The target was a DUF3718 domain-containing protein from Ferrimonas, possibly a single domain of it: MKALLLGAIMALGCSTMAVAETRSIVAADDSMETRVCVQAATIPMRRFSKALRHNRLDYKIIGKHLRCNNEAVATFAARYNSDDRVANRLARYSNEEVRTKVKITELASLSGTLVISAN

The starting binder was an antibody Fv: VH: EVKLVESGGGLGQPGGSLRLSCATSGFTSSSGEMNWARQPPGKALEWLGFIQLFANIITTEYSASVKGRFTISRDNSQGILYLQMNTLRAEDSATYYCARREFDGIVYWGQGTSVTVSS VL: DVLMTQTPLSLPVSLGDQASISCRFSQSLLDSDGNDLLEWYLQKSGQSPKLLIYKASNRFSGVPDRFSGSGSGTDFTLKISRVEAEDLGVYYCFQYFQKTSTFGGGTKLEIK

Folding the sequences together gives this model.
């Protein structure tokens, strides 16, 4: 939900109420890799596992090889996905040290638009 | 727009080899799953195998009927998919299709190229 | 490993009839996450196959709503509520639940 509200916000009330901040998610391109990165950041483990299987992928392939915004996908999921099981499952296969837990304060400061790119 | 065009069909000899090509264009990304299937005259479709590119990793799988005799490969810089057919048999006579899987199924198909293996 | 049987092999109809095509498997295709990795394709005479239904029950874009897919596990059905002339051809179910995939034997939908 991005459209109308953003930029300058309304207290639109304008002058009268706190505006809830939300993070917009934008894919950098339409590749399968970028789509999986978006999913790793945004959907819970059951739905993520289903999406991987639909695309003939598994946690081993993507955990070992996929990078999102220049991080291993497990670290990326740990940073953005509220379901920490996604990152934990991916971390089993990562070639890099993976931070499977991100301080809540850093996540809370990520309002605005997040652009996600596989690499 | 996405296009797939098979070529390289023709007459083969039992025990011989043929290589089929599938020229691809119109894709925004080279990643994803490409398939080969065949159809003998008047008979059912038969899936032969896939090649998938994801996060710069290539994986392949083959049907039992062709495993060990056929090899799927691709040249990503030229956008060409190949089917190397070794140890040809009369039952390999068919129309051969290349096809691309999208998120919601195998959406794009070539028009096919005919292979006849004389006995 | 998984045996699949598509029936009937031939399905003669009159235009406007309902048609029903079955695909059955020796093992369940349903995993613990509720995935039915089954698709339905139509191949008209002289043409390449076209996707109709994915994940057992979802119509592909542009497919008329007279086509519906149903079933789960081992038994799957494609129904056409009122057959039209452009629906004639050979229908295939396709499984990709295992690493290797298979088409069913096909069902030829033809005029009586």
């Amino acid at each position: 939900m991005k459209a109308l509200l953003l930029g300058a916000i309304m207290a639109l009330g304008c002058s009268t109420m706190a505006v809830a901040e939300t993070r917009s998610i934008v894919a950098a391109d339409d590749s399968m890799e970028t789509r999986v990165c978006v999913q790793a950041a945004t959907i819970p483990m059951r739905r993520f596992s289903k999406a991987l299987r639909h695309n003939r992928l598994d946690y081993k392939i993507i955990g070992k090889h996929l990078r999102c915004n220049n991080e291993a996908v497990a670290t990326f999921a740990a940073r953005y996905n509220s379901d920490d099981r996604v990152a934990n499952r991916l971390a089993r296969y990562s070639n890099e040290e993976v931070r499977t837990k991100v301080k809540i304060t850093e996540l809370a400061s990520l309002s605005g638009t997040l652009v996600i790119s596989a690499n | 727009e996405v296009k797939l065009v098979e070529s390289g069909g023709g007459l083969g000899q039992p025990g011989g080899s043929l290589r089929l090509s599938c020229a691809t264009s119109g894709f925004t990304s080279s990643s994803g799953e490409m398939n080969w299937a065949r159809q003998p005259p008047g008979k059912a479709l038969e899936w032969l195998g896939f090649i998938q590119l994801f996060a710069n990793i290539i994986t392949t799988e083959y049907s039992a009927s062709v495993k060990g005799r056929f090899t799927i490969s691709r040249d990503n810089s030229q956008g060409i998919l190949y089917l190397q057919m070794n140890t040809l048999r009369a039952e390999d006579s068919a129309t051969y299709y290349c096809a691309r899987r999208e998120f919601d199924g195998i959406v794009y198909w070539g028009q096919g190229t005919s292979v006849t293996v004389s006995s | 490993d998984v045996l699949m049987t598509q029936t009937p092999l031939s399905l003669p109809v009159s235009l406007g009839d309902q048609a029903s095509i079955s695909c059955r498997f020796s093992q369940s295709l349903l995993d613990s996450d509720g995935n039915d990795l089954l698709e339905w394709y139509l191949q008209k005479s002289g043409q390449s196959p076209k996707l109709l239904i994915y994940k057992a029950s979802n119509r592909f874009s542009g497919v008329p709503d007279r086509f519906s897919g149903s079933g789960s596990g081992t038994d799957f059905t494609l129904k056409i509520s009122r057959v039209e002339a452009e629906d004639l051809g050979v229908y295939y179910c396709f499984q990709y639940f295992q690493k290797t995939s298979t088409f069913g034997g096909g069902t030829k939908l033809e005029i009586k």

Residues are numbered sequentially along each chain, with H: and L: marking the heavy and light chains; unprefixed residues belong to the target. All structures and effects on binding described here came from computation rather than experiment.

The site spanned helices and adjoining loops. On one side, CDR-H1 met Asp30, Ser31 and Glu33, while H:Phe54 of CDR-H2 lay against Met32, Glu33, Val36, Leu57, Ile62 and Leu66. On the other, the light chain faced a largely basic stretch comprising Arg46, Lys50, Arg53, His54 and Arg56. Each mutant was compared with its parent, the best design at that point.

## Mutant 1: L:Lys99Asp

L:Lys99 in CDR-L3, whose backbone hydrogen-bonded to Arg56, was replaced by aspartate. The change was predicted to diminish binding. Asp99 only grazed Arg56, and no salt bridge replaced the hydrogen bond. Although an acid might seem a natural partner for arginine, it probably disturbed the loop geometry behind the backbone contact.

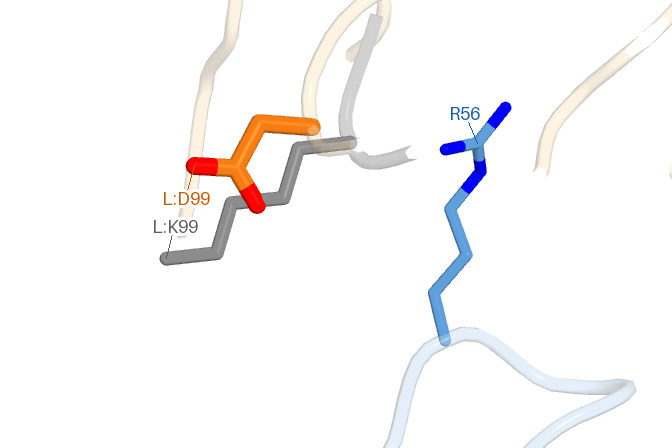
L:Lys99Asp beside Arg56, with the old side chain in gray, the new one in orange and target residues in blue. Each close-up shows one of several predicted models, with close polar atoms joined by dashes; only those that persist from model to model count as bonds in the text.

## Mutant 2: L:Asp33Asn

This change removed the charge from a CDR-L1 residue that formed a salt bridge with Arg46. Predicted binding was essentially unaltered, and the parent was kept. Asn33 rested against Lys50 instead, suggesting that the bridge was dispensable or that the new contact compensated for it.

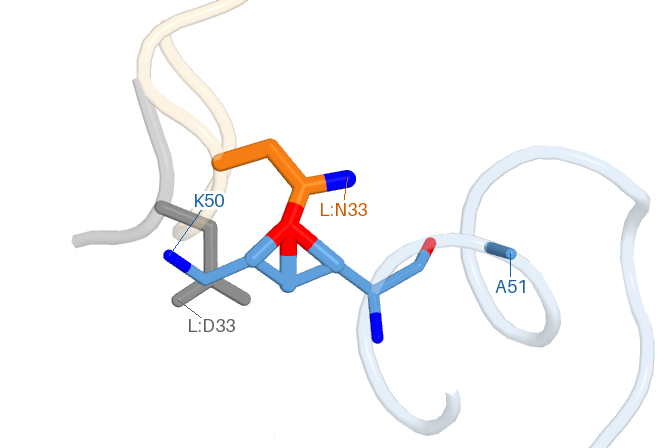
L:Asp33Asn near Lys50 and Ala51, with the old binder overlaid on the new pose.

## Mutant 3: L:Tyr96Val

L:Tyr96 in CDR-L3 hydrogen-bonded to His54 and was shortened to valine. No appreciable effect on binding was predicted, so tyrosine stayed. Val96 made only marginal contact with Arg56, and the bond from H:Thr28 to Asp30 disappeared. However, H:Gln52 now met Arg56 and the L:Phe97 backbone bonded to Arg53, which may have offset the losses.

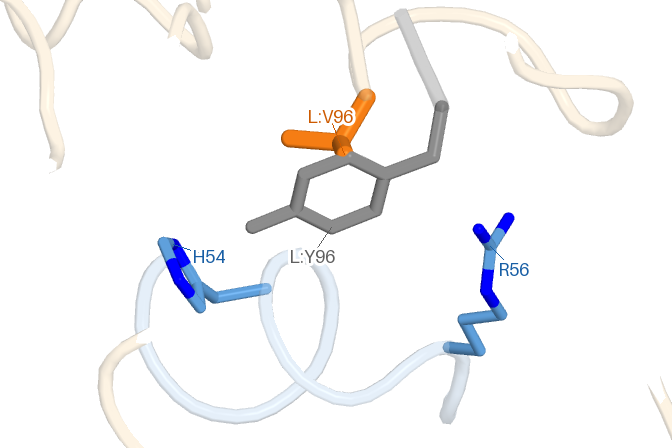
L:Tyr96Val with His54 and Arg56.

## Mutant 4: H:Thr28Leu

In CDR-H1, leucine replaced a threonine that hydrogen-bonded to Asp30. This was predicted to diminish binding. Leu28 scarcely reached Asp30, and a hydrocarbon side chain, unable to donate a hydrogen bond, was probably a poor neighbour for the carboxylate.

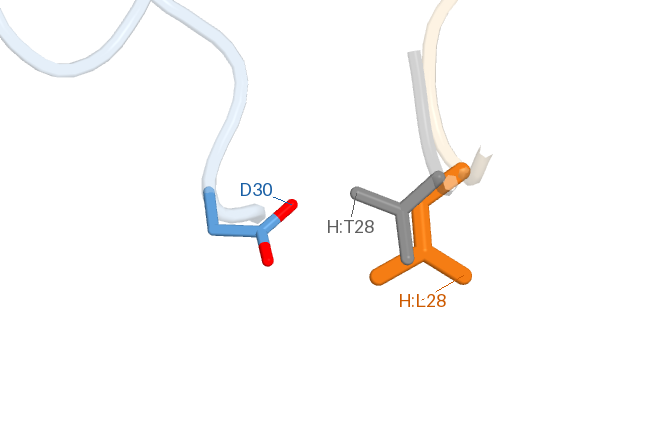
H:Thr28Leu beside Asp30.

## Mutant 5: H:Ser29Gly and H:Phe50His

H:Ser29 in CDR-H1 had lain against Ser31, and H:Phe50 in CDR-H2 against Arg56. Together, their replacements were predicted to diminish binding greatly, and the complex could no longer be modelled reliably. Glycine may have loosened its loop, or histidine may have offered arginine a poorer aromatic face, but the two effects could not be separated.

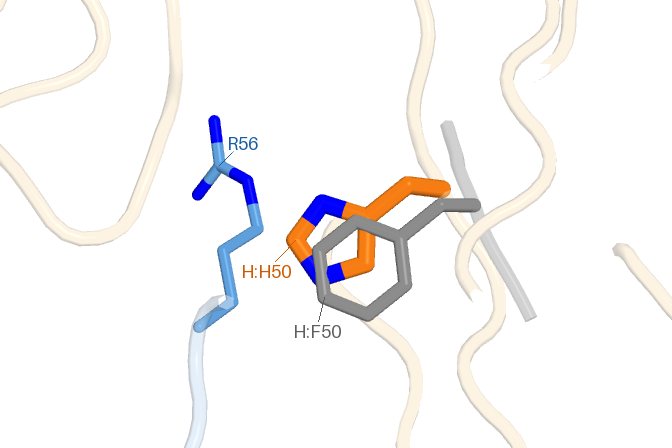
H:Phe50His with Arg56.

## Mutant 6: H:Asp104Ile

H:Asp104 in CDR-H3, which had no persistent contact with the target, became isoleucine. The calculation predicted diminished binding. Ile104 made no lasting contact either, so the contacts left the result unexplained; an effect on loop shape was one possibility.

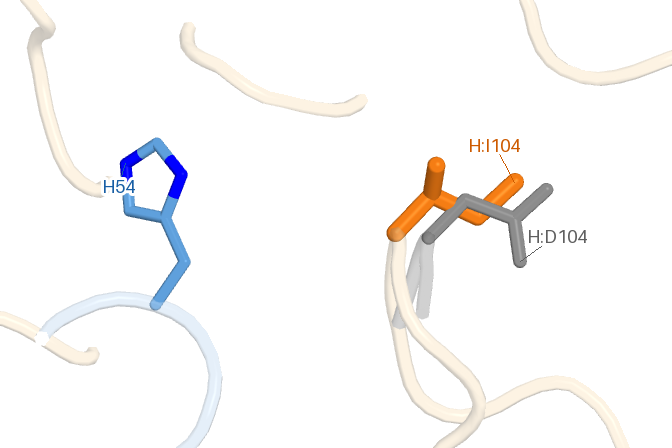
H:Asp104Ile near His54.

## Mutant 7: L:Leu37Phe

L:Leu37 in CDR-L1 only brushed His54 and was enlarged to phenylalanine. The substitution was predicted to boost binding, and the mutant became the parent. Phe37 lay against both Arg53 and His54, while L:Phe97 gained packing with Arg53. The ring probably filled space that leucine could not, presenting a flat surface suited to arginine and histidine side chains.

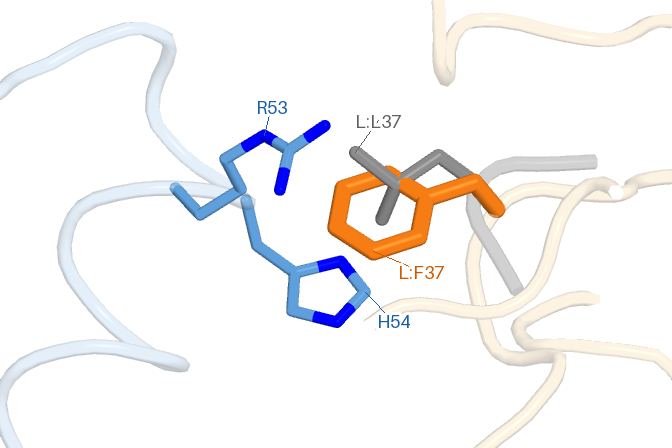
L:Leu37Phe with Arg53 and His54.

## Mutant 8: H:Gln52Leu

Leucine was introduced in CDR-H2 in place of a glutamine that hydrogen-bonded to the Asn55 backbone. A boost in binding was predicted, and this change too was carried forward. Leu52 nestled among Met32, Arg56 and Leu57. Covering these two hydrophobic residues and the aliphatic part of the arginine was apparently worth more than the hydrogen bond.

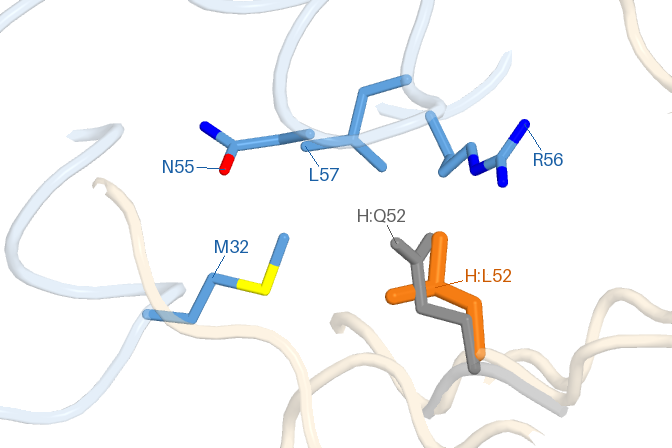
H:Gln52Leu among Met32, Asn55, Arg56 and Leu57.

## Mutant 9: L:Ser32Asp

L:Ser32 in CDR-L1, in glancing contact with Arg46, was changed to aspartate. Predicted binding stayed about level, and the change was not adopted. Asp32 remained at the fringe of Arg46, presumably too loosely placed for its charge to matter.

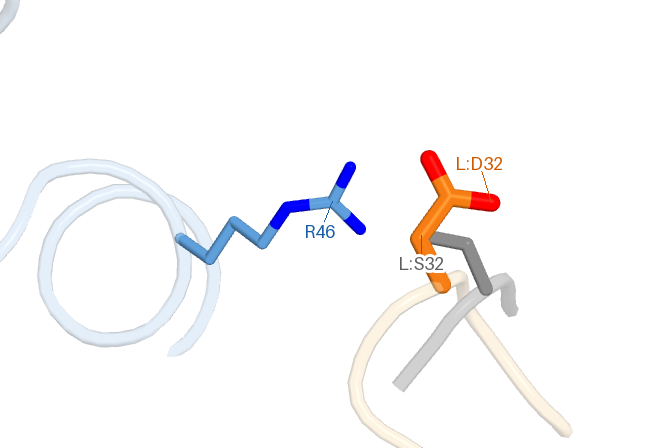
L:Ser32Asp near Arg46.

## Mutant 10: H:Ser31Asp and L:Ser101Tyr

Two hydrogen-bonding serines were replaced: H:Ser31 in CDR-H1, bonded to Glu33, and L:Ser101 in CDR-L3, bonded to Arg56. The pair was predicted to diminish binding severely, and no dependable binding arrangement emerged. Aspartate could have repelled Glu33 and tyrosine could have crowded Arg56, although neither change was tested alone.

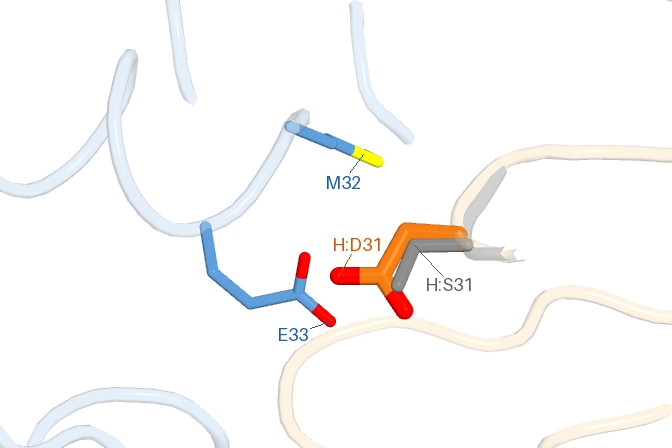
H:Ser31Asp near Met32 and Glu33, with the mutant overlaid on the earlier design's pose.

## Mutant 11: L:Asp36Trp

In the parent, L:Asp36 of CDR-L1 formed a salt bridge with Lys50. Exchanging it for tryptophan left predicted binding much the same, and aspartate was retained. Trp36 merely skimmed His54, so its bulk found little use, and the lost bridge had probably contributed little on balance.

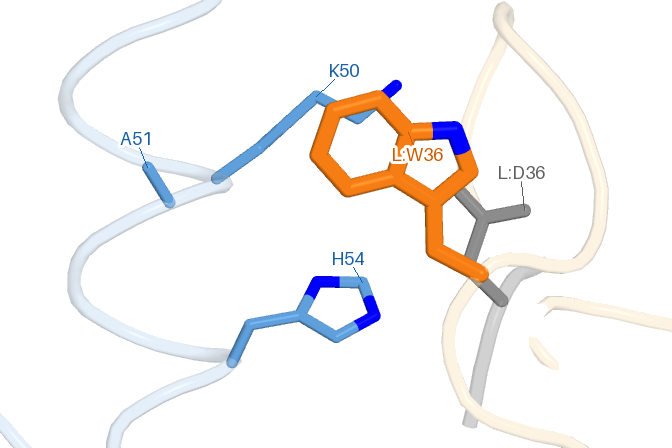
L:Asp36Trp with Lys50, Ala51 and His54.

## Mutant 12: H:Leu52Ser

H:Leu52, seated against Met32, Arg56 and Leu57, was reduced to serine. This single change was predicted to diminish binding sharply. Ser52 held no stable contact, and both the L:Asp33 bridge to Arg46 and the L:Phe97 backbone bond to Arg53 were lost. Taken with mutant 8, this suggested that the position needed enough length to reach the target and preferred a nonpolar side chain.

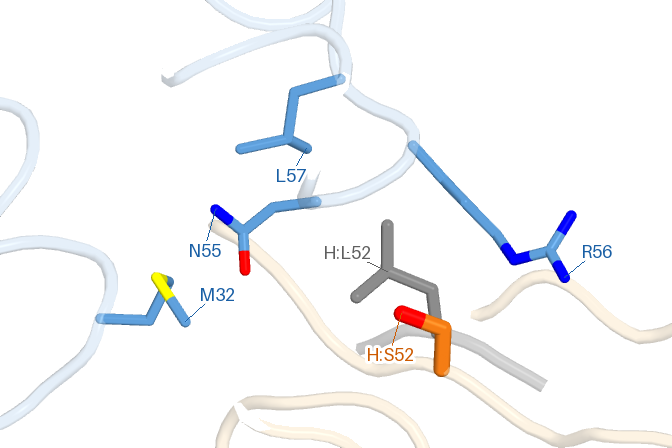
H:Leu52Ser among Met32, Asn55, Arg56 and Leu57.

## Mutant 13: L:Asn35Ser and L:Tyr96Trp

L:Asn35 in CDR-L1 by now had no regular target contact, whereas L:Tyr96 both touched and hydrogen-bonded to His54. Changing the two together was predicted to boost binding, giving a new parent. Ser35 also stayed clear of the target, Trp96 lay against His54 and Arg56, and L:Asp33 moved its salt bridge from Arg46 to Lys50. Either the broader ring or an adjustment of CDR-L1 could have been responsible.

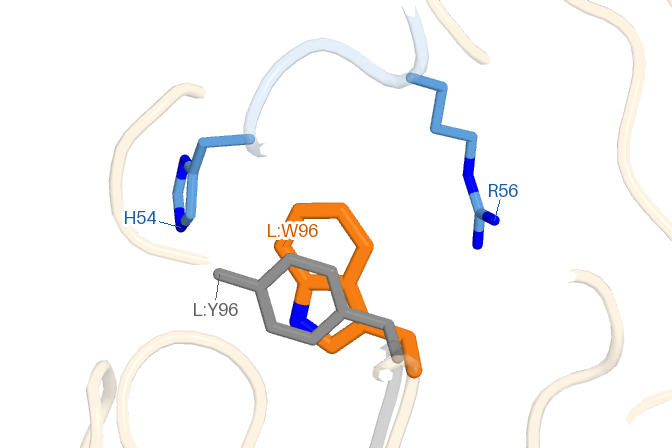
L:Tyr96Trp with His54 and Arg56.

## Mutant 14: L:Trp96Tyr

L:Trp96, which spanned His54 and Arg56, was reverted to tyrosine while L:Ser35 remained. Binding was predicted to be about unchanged, and the parent kept its tryptophan.

Tyr96 regained its hydrogen bond to His54, H:Leu52 picked up contact with Leu57, and the L:Gln98 backbone bonded to Arg56. A backbone bond from L:Asp36 to His54 was lost, as was a close approach between the like charges of H:Arg101 and Arg56. Position 96 therefore seemed tolerant, as in mutant 3, and the preceding gain may have owed more to L:Ser35 acting indirectly.

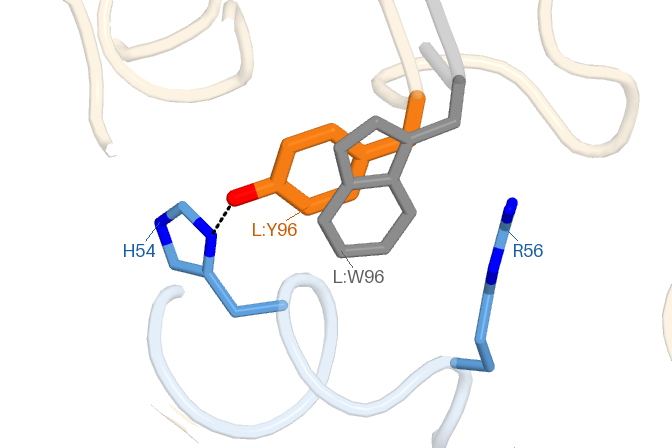
L:Trp96Tyr with His54 and Arg56.

## Mutant 15: H:Ser31Asn and L:Asp33Ile

H:Ser31 hydrogen-bonded to Glu33, and L:Asp33 lay against Lys50 in a salt bridge. Their joint replacement was predicted to diminish binding. Asn31 preserved the bond and added packing with Glu33, but H:Ser29 lost contact with the target's Ser31. Ile33 still touched Lys50, without the bridge. Since asparagine had been tolerated at L:33, lost charge alone seemed an unlikely explanation; a nonpolar group beside lysine or a shift in CDR-H1 may have contributed.

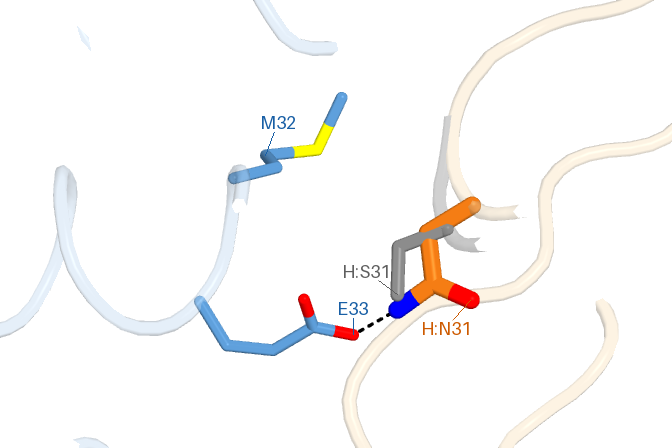
H:Ser31Asn with Met32 and Glu33.

## Mutant 16: H:Ser31Lys and H:Gly32Val

Two adjacent CDR-H1 residues were enlarged: H:Ser31, the partner of Glu33, and H:Gly32, which lightly touched Met32. The mutant was predicted to have diminished binding. Lys31 formed no bridge with Glu33 and only grazed Met32, while Val32 had no consistent contact. L:Asp36 gained packing with Lys50, but H:Thr28 lost its bond to Asp30, H:Ser29 left the target's Ser31, and H:Leu52 left Arg56. The added bulk of one or both changes probably displaced the loop.

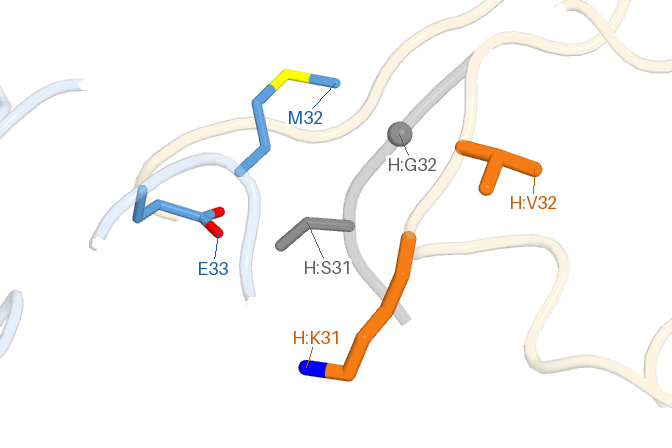
H:Ser31Lys and H:Gly32Val near Met32 and Glu33.

## Mutant 17: L:Phe97Leu

Leucine replaced L:Phe97 in CDR-L3, which rested on Arg53 and bonded to it through the backbone. The predicted effect on binding was negligible, and the parent stood. Leu97 kept only faint contact with Arg53, implying that these interactions were not decisive, perhaps because L:Phe37 also covered that arginine.

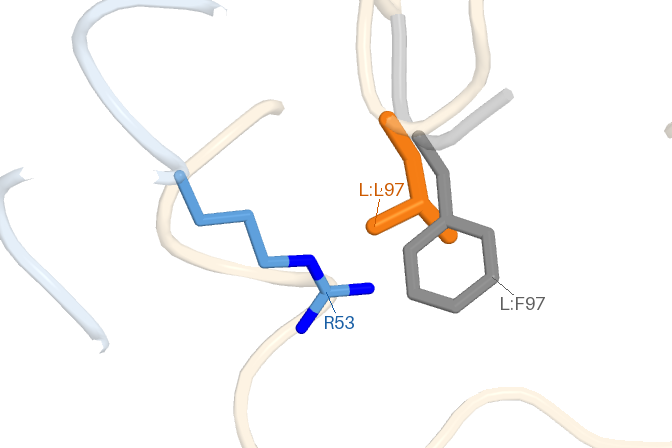
L:Phe97Leu beside Arg53.

## The resulting design

The best design was mutant 13, carrying H:Gln52Leu, L:Asn35Ser, L:Leu37Phe and L:Tyr96Trp. Its interface was modelled with confidence, and the four changes together were predicted to boost binding greatly over the starting Fv.

Its sequence was: VH: EVKLVESGGGLGQPGGSLRLSCATSGFTSSSGEMNWARQPPGKALEWLGFILLFANIITTEYSASVKGRFTISRDNSQGILYLQMNTLRAEDSATYYCARREFDGIVYWGQGTSVTVSS VL: DVLMTQTPLSLPVSLGDQASISCRFSQSLLDSDGSDFLEWYLQKSGQSPKLLIYKASNRFSGVPDRFSGSGSGTDFTLKISRVEAEDLGVYYCFQWFQKTSTFGGGTKLEIK

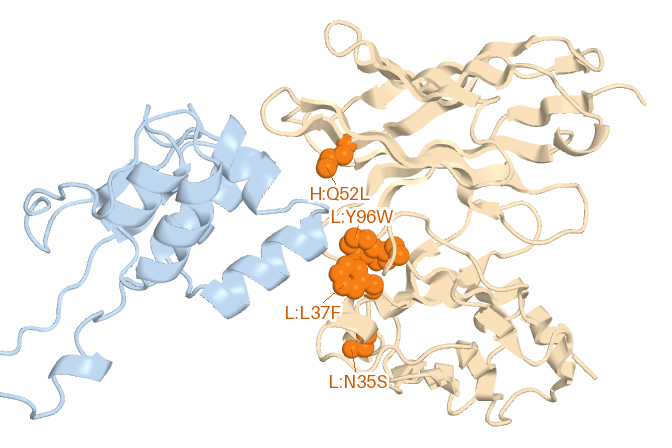
The final complex, with the target in pale blue, the binder in pale orange and side chains differing from the start as orange spheres.

## Preferences of the target

The predictions favored close packing at two positions: leucine at H:52 against Met32 and Arg56, and an aromatic ring at L:37 against Arg53 and His54. H:Phe54 occupied the hydrophobic patch beside H:Ala55 and H:Ile57, and H:Glu33 paired with Arg56, although none of these was varied. Arg56 was also held by H:Phe50, L:Ser101 and the L:Lys99 backbone, an arrangement that appeared worth preserving.

Facing Asp30, Ser31 and Glu33, the predictions favored the small, mostly hydroxyl-bearing residues of CDR-H1, with the caveat that only H:Thr28 was changed alone. Serine at L:35 was tentatively preferred, whereas L:96 and L:97 accepted both aromatic and aliphatic side chains.

The predictions argued against a short polar residue at H:52, added bulk in CDR-H1, and replacing H:Asp104 with isoleucine despite its lack of contacts. They also gave no support to adding acids simply because the site was basic: aspartate did nothing at L:32 and was unfavorable at L:99.